# Nanobody edits against chloramphenicol resistance protein

Target, chloramphenicol resistance protein: MTVSESVIRWLKGFDASRLKTVNTDMLTADVKSYALIKEPVQNVQSFLSGRKIITDHFTLMARLSSKTDSTRIGNSGFGEALADWIGVQNAAGNYPAVEDAKVQEISVTTPFYLGKSEENDSLYQMTVAIKYMKEN

Starting nanobody, numbered sequentially along the chain: QVQLVESGGGLVQAGGSLRLSCAASGFTSNNYTIAWFRRAPGKEREFVAAINLKGGITFYTDSVKGRFTISRDHAKNTVSLQMNSLRPEDTAVYYCATLSRSRKKLYWGQGTRVTVSA

Predicted structure:
Amino acid sequence: MTVSESVIRWLKGFDASRLKTVNTDMLTADVKSYALIKEPVQNVQSFLSGRKIITDHFTLMARLSSKTDSTRIGNSGFGEALADWIGVQNAAGNYPAVEDAKVQEISVTTPFYLGKSEENDSLYQMTVAIKYMKEN
Amino acid sequence: QVQLVESGGGLVQAGGSLRLSCAASGFTSNNYTIAWFRRAPGKEREFVAAINLKGGITFYTDSVKGRFTISRDHAKNTVSLQMNSLRPEDTAVYYCATLSRSRKKLYWGQGTRVTVSA
């Protein structure tokens, strides 16, 4: 299981029905579609013991209806709630299960925002960083 | 400085109900989240439920969905956890907590004890 898949599974704890299908690295054209896109930047701190501390960066993209002001307000509320949920889980030590690793932190690095507006829907995005330790 | 005080804990039989309250003060805005956690004897704290006070958006851990309801009382500046259909495994000290502005730290109340007898 990849780090991406582990994060997707974990995010479903927020709202499994709304996040039923989250694609890796590709967003579909469907409204209410979601994708977790791994960013190319990875931070690695290596130790003499063979231990590594790795930080991966992801963009959560969402294609959401934006036809009305009421809908756009609802999309903003979803993003705020998701960021708060991530913060609560992180502060409580509730992390994605990453294979052969101990997760130390997961945090929102860029809050949910409207990235691109189209006639009937819009692309929203949030960035998330996960920091984890691997022995060896 | 944020202050959180829990109340409403007690002893209740399985199948019963109990309502916990969290009195919150010292907030500079309504855009924050109040969460309930619990710690059973010999276990780590676990997340139970939370509510964002500005949007009223709620989220729950799976084991309490459909049984617990988190809500706010705007007039009293309190957050309540209505606990129905209680089970012995719900026995724990219940804490309310709030996120720091960085979303990296929780500020905790002192806790209120809930005991559910068989």

Nothing here is measured at the bench: the structures and all effects on binding are computed predictions.

## CDR3 and the target surface from Asp84 to Glu105

The first step is p.Leu106Ile, in the binder's CDR3, where the leucine rests against target Ala91. The predicted effect is negative, and the starting design remains the running best. The model cannot place the variant reliably, so there are no new contacts to read. Since the two side chains match in size and are both hydrophobic, the likely issue is shape: isoleucine branches closer to the backbone.

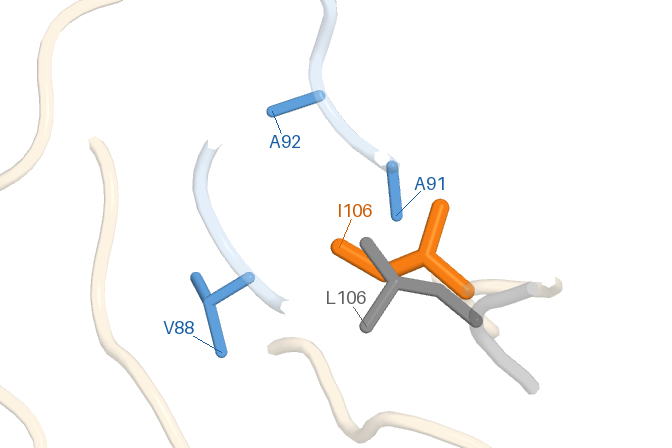
The p.Leu106Ile site, with the old side chain in gray, the new one in orange, and target Val88, Ala91 and Ala92 in blue. Here and below, any dashes link polar atoms that lie close in one sampled model; the text counts only contacts that most of the models share.

Next, p.Lys104Asn replaces a CDR3 lysine that forms a salt bridge with target Glu105. This has a negative predicted effect and is not kept. The variant's position on the target is uncertain. Asparagine is shorter than lysine and uncharged, so loss of the charge pair is a plausible cause.

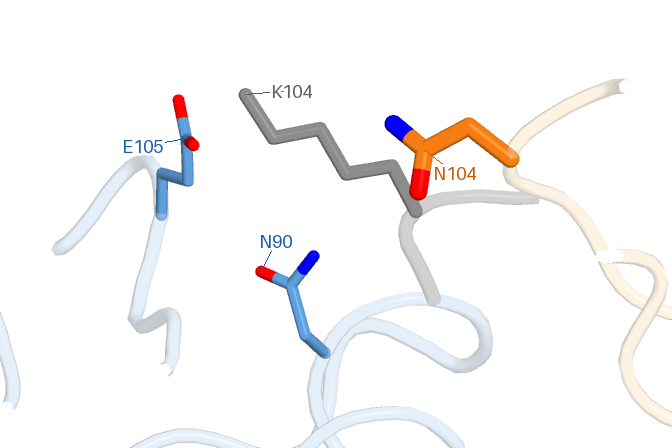
The edit p.Lys104Asn beside target Asn90 and Glu105.

Binder Leu99, also in CDR3, lies against Asp84, Gly87 and Val88 on a target helix. With p.Leu99Asn, the predicted effect is strongly negative, and leucine stays. No dependable binding geometry emerges. Target Gly87 and Val88 offer a largely nonpolar surface, where an amide would probably give up water without finding good hydrogen-bond partners in return.

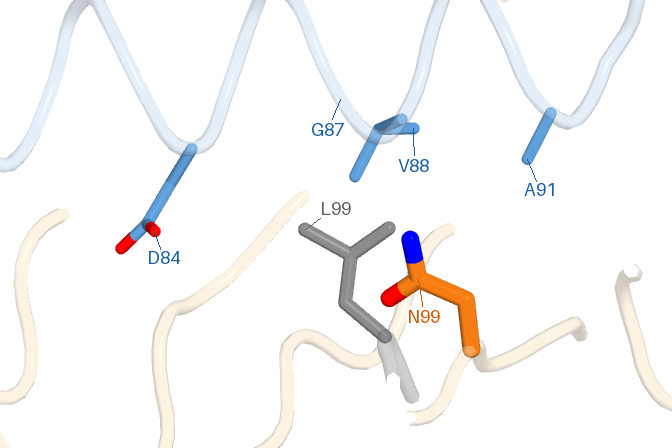
The edit p.Leu99Asn with target Asp84, Gly87, Val88 and Ala91.

At the same position, p.Leu99Phe puts an aromatic ring where leucine touches target Asp84, Gly87 and Val88. The predicted effect is neutral, leaving the running best unchanged. The ring keeps target Gly87 and Val88 and trades Asp84 for Ala91. Elsewhere, binder Phe47 now meets target Trp85, and binder Phe59 meets target Ala81 and Asp84. The site appears to accept a larger hydrophobic group, although the added contacts bring no clear advantage.

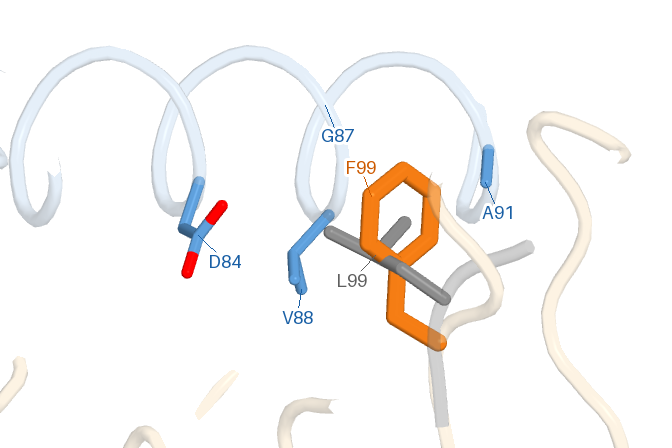
Target Asp84, Gly87, Val88 and Ala91 around p.Leu99Phe.

## The three loops along the target helix

In CDR1, p.Ala35Tyr enlarges a binder alanine that only grazes target Val88. The step has a large negative predicted effect and is dropped. The model finds no convincing arrangement of the complex. A likely reading is that there is little room between this position and the helix, so a tyrosine would crowd it. A light contact does not always mark a space that can be filled.

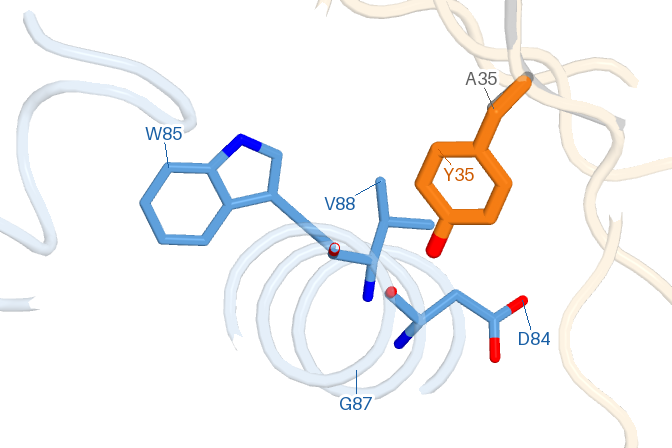
The p.Ala35Tyr variant laid onto the earlier design's pose, with target Asp84, Trp85, Gly87 and Val88.

The edit p.Arg103Thr shortens a CDR3 arginine that lies against target Ala83 and Asp84 and forms a salt bridge with the latter. Its predicted effect is neutral, and it is not carried forward. Threonine makes no consistent contact with the target, and the binder shifts. Binder Phe47, Ile57 and Phe59 gain contact with target Trp85, Glu80 and Ala81, respectively, while binder Leu99 leaves target Asp84. The new packing may offset the lost bridge, or the bridge may contribute little to begin with.

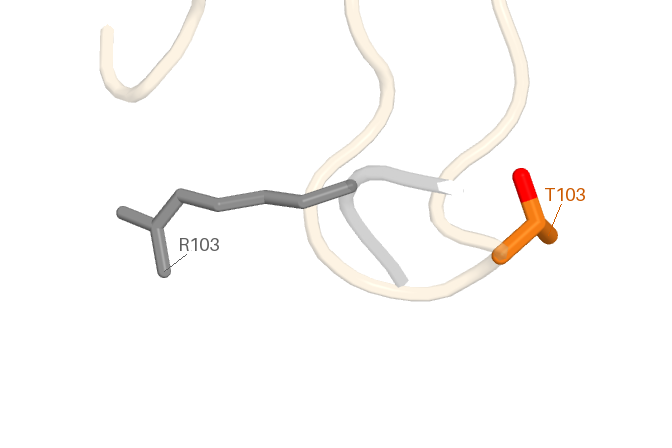
The edit p.Arg103Thr, with the old binder laid onto the new pose and no target residue near enough to draw.

In CDR2, p.Ile57Val trims a side chain that touches target Ala81. The predicted effect is again neutral, so the running best retains isoleucine. Valine still reaches target Ala81, and binder Phe59 now touches that residue too. The smaller branched side chain seems sufficient for this contact.

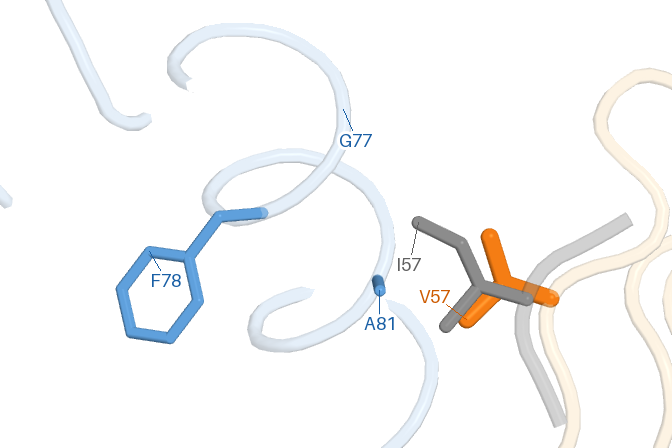
The edit p.Ile57Val near target Gly77, Phe78 and Ala81.

Back in CDR3, p.Lys104Phe exchanges the lysine paired with target Glu105 for an aromatic residue. The predicted effect comes out negative, and lysine is retained. The variant has no trustworthy placement. Phenylalanine and asparagine differ greatly in size and polarity, but both lack a positive charge, which suggests that the salt bridge is what matters here.

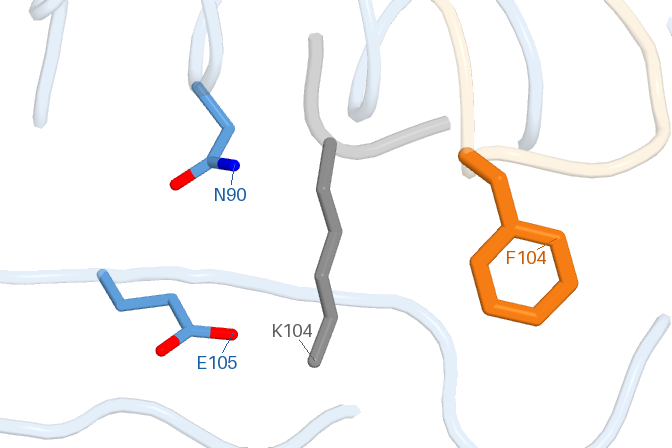
The p.Lys104Phe variant laid onto the earlier design's pose, beside target Asn90 and Glu105.

With p.Phe59Tyr, a hydroxyl is added to the CDR2 ring that sits against target Phe14 and Trp85. This step is neutral in its predicted effect and is not adopted. Tyrosine preserves those contacts, adds target Ala81 and Asp84, and forms a hydrogen bond to the backbone of target Trp85. The cost of taking the hydroxyl out of water may cancel what the bond provides.

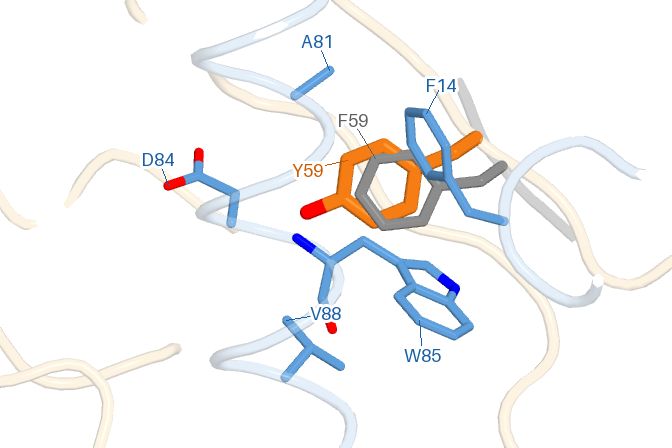
The edit p.Phe59Tyr among target Phe14, Ala81, Asp84, Trp85 and Val88.

The next step, p.Leu99Val, shortens the CDR3 side chain that covers target Asp84, Gly87 and Val88. A negative predicted effect leaves the running best as it is. The modelled complex is too uncertain to supply contacts. Given that phenylalanine is tolerated, the position probably needs reach as well as hydrophobicity: target Gly87 has no side chain, so the binder must span the gap.

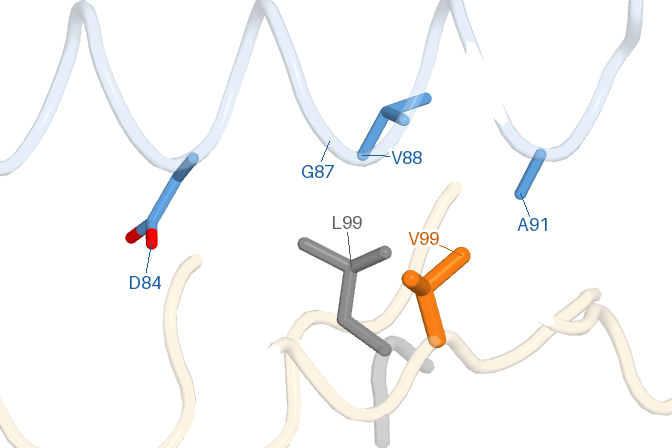
The edit p.Leu99Val facing target Asp84, Gly87, Val88 and Ala91.

Binder Thr33 in CDR1 touches target Asp84 and forms a hydrogen bond with it. For p.Thr33Gln, the predicted effect is negative, so threonine stays. The model does not settle on a reliable complex. Glutamine can also donate a hydrogen bond, but its longer, more flexible side chain may put the donor beyond the spot that the threonine hydroxyl occupies.

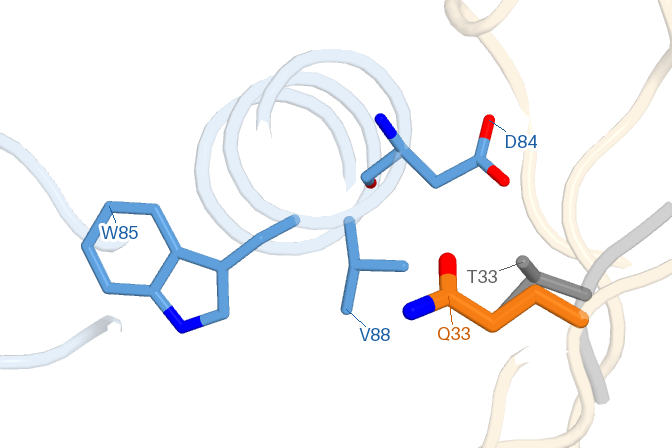
The edit p.Thr33Gln with target Asp84, Trp85 and Val88.

In CDR3, p.Leu106Phe introduces a ring where leucine meets target Ala91. Here too the predicted effect is negative, and the edit is set aside. How the variant would sit on the target is unresolved. Together with the isoleucine result, this suggests that the site selects for leucine's shape and that being hydrophobic is not enough.

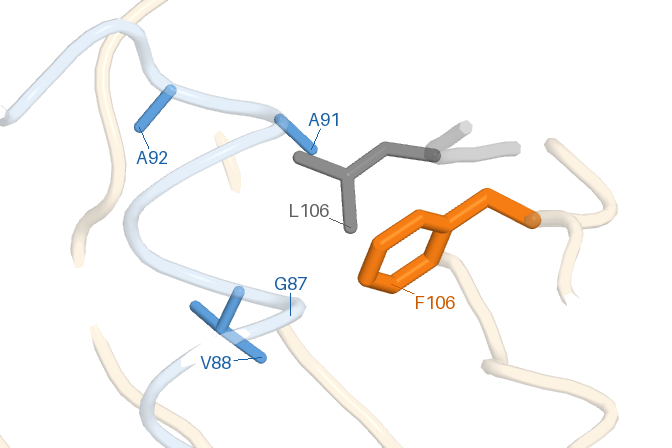
Target Gly87, Val88, Ala91 and Ala92 around p.Leu106Phe.

The edit p.Arg103Gln removes the charge from the CDR3 residue that touches target Ala83 and pairs with target Asp84. The predicted effect is essentially nil, and arginine remains in the running best. Glutamine, like threonine, has no lasting contact with the target. As both replacements give up the salt bridge without a clear penalty, this bridge looks dispensable, unlike the one made by binder Lys104.

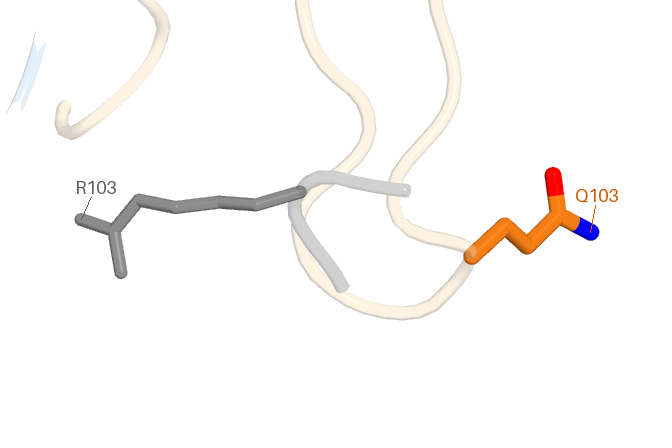
The edit p.Arg103Gln, with the old binder laid onto the new pose and no target residue within drawing range.

## CDR2 beside target Glu80 and Asp84

In CDR2, p.Asn52His replaces an asparagine that forms a hydrogen bond with target Asp84. The predicted effect is positive, and this variant becomes the running best. Histidine keeps that bond, adds one to target Glu80, and lies against target Glu80 and Ala81. Binder Phe59 also gains contact with target Ala81. The imidazole probably suits the site because its ring nitrogens can link acidic residues a helical turn apart, while the ring itself supplies a surface for packing.

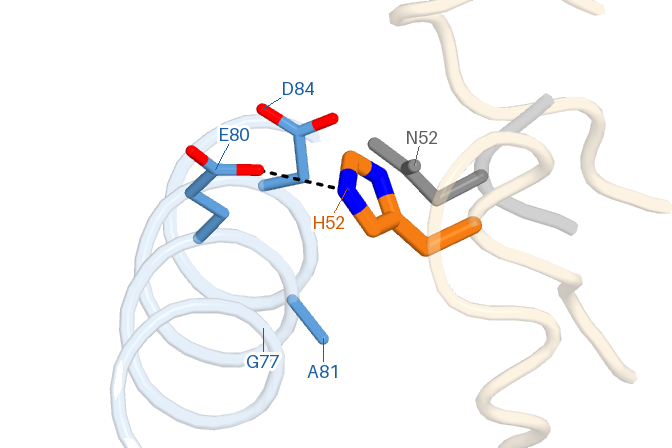
The edit p.Asn52His alongside target Gly77, Glu80, Ala81 and Asp84.

## CDR3 over target Val88 and Ala91

With binder His52 carried forward, p.Leu99Tyr changes the leucine lying on target Asp84, Gly87 and Val88. Against the running best, the predicted effect is negative, and leucine is kept. Tyrosine touches target Gly87, Val88 and Ala91, as phenylalanine does. However, binder Phe47 loses target Val88, binder His52 loses its hydrogen bond to target Glu80, and binder Lys104 loses its bridge to target Glu105. Accommodating the hydroxyl may disturb the wider interface, though the comparison is imperfect because the phenylalanine variant lacks His52.

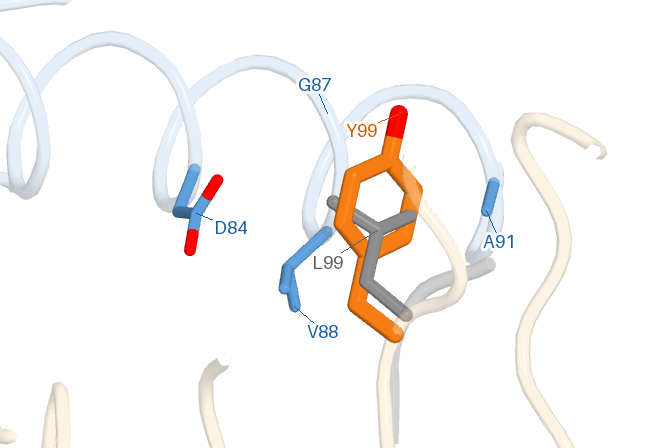
The edit p.Leu99Tyr against target Asp84, Gly87, Val88 and Ala91.

In the running best, binder Leu106 contacts target Val88, Ala91 and Ala92, and p.Leu106Gln makes this CDR3 position polar. The predicted effect is strongly negative, so the edit is discarded. No credible docked structure results. The penalty exceeds those seen with isoleucine and phenylalanine, plausibly because glutamine gives up both leucine's shape and its match to a nonpolar patch.

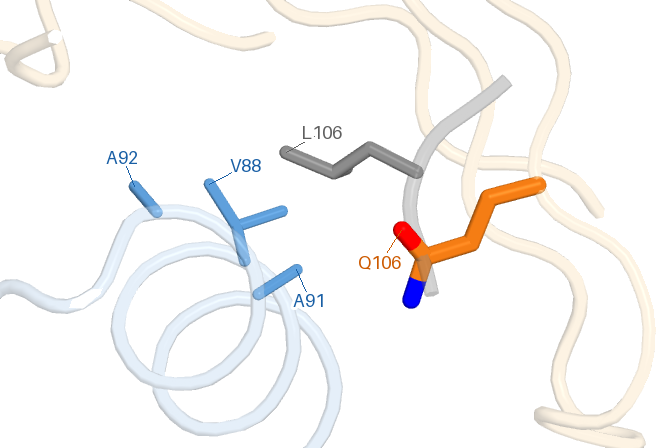
The edit p.Leu106Gln over target Val88, Ala91 and Ala92.

## CDR2 beside target Phe14 and Trp85

The edit p.Phe59Ile substitutes a branched aliphatic side chain for the CDR2 ring that now touches target Phe14, Ala81 and Trp85. This step has a positive predicted effect and gives a new running best. Isoleucine holds on to target Phe14 and Trp85 and lets go of Ala81. The contacts alone do not explain the gain. Since tyrosine is neutral here, one possibility is that a compact side chain fits against the target's rings more easily than another ring does.

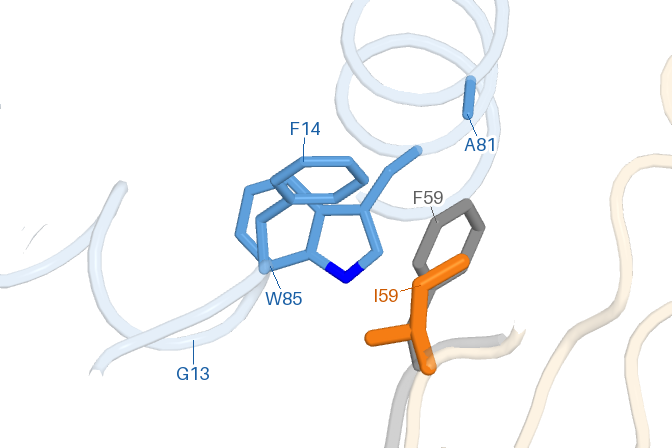
The edit p.Phe59Ile with target Gly13, Phe14, Ala81 and Trp85.

## The interface as a whole

The best design overall carries p.Asn52His and p.Phe59Ile: QVQLVESGGGLVQAGGSLRLSCAASGFTSNNYTIAWFRRAPGKEREFVAAIHLKGGITIYTDSVKGRFTISRDHAKNTVSLQMNSLRPEDTAVYYCATLSRSRKKLYWGQGTRVTVSA

Relative to the starting nanobody, the combined predicted effect is strongly positive, with moderate confidence in the modelled interface.

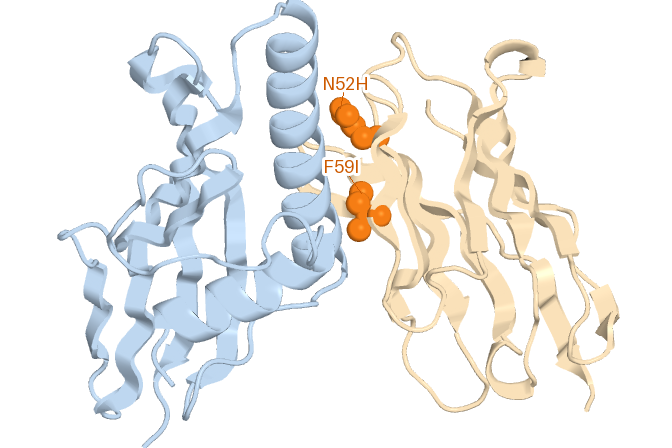
The whole final complex, with the target in pale blue, the binder in pale orange, and the side chains changed by p.Asn52His and p.Phe59Ile as orange spheres.

The predictions favor a binder that meets the acidic part of the target helix with well-placed hydrogen-bond donors: a short threonine at 33 for target Asp84, and a histidine at 52 spanning target Glu80 and Asp84. They also favor a positive charge at binder position 104, opposite target Glu105. In the final model, binder Lys54 pairs with target Glu80 and binder Arg101 with target Asp84, although no step tests either residue. Binder position 103 tolerates losing its charge.

On the nonpolar surface, the predictions favor hydrophobic side chains of particular shapes. Binder position 99 suits leucine or phenylalanine over target Gly87 and Val88, position 106 prefers leucine over target Val88, Ala91 and Ala92, and position 59 does best with isoleucine against target Phe14 and Trp85. Either isoleucine or valine serves at binder position 57. The binder's framework residues Phe37 and Phe47, never edited, add packing around target Val88.

The changes to avoid in the binder, by these predictions, are above all polar amides at 99 or 106 and a bulky ring at 35. Smaller predicted penalties follow valine or tyrosine at 99, isoleucine or phenylalanine at 106, glutamine at 33, and removal of the charge at 104.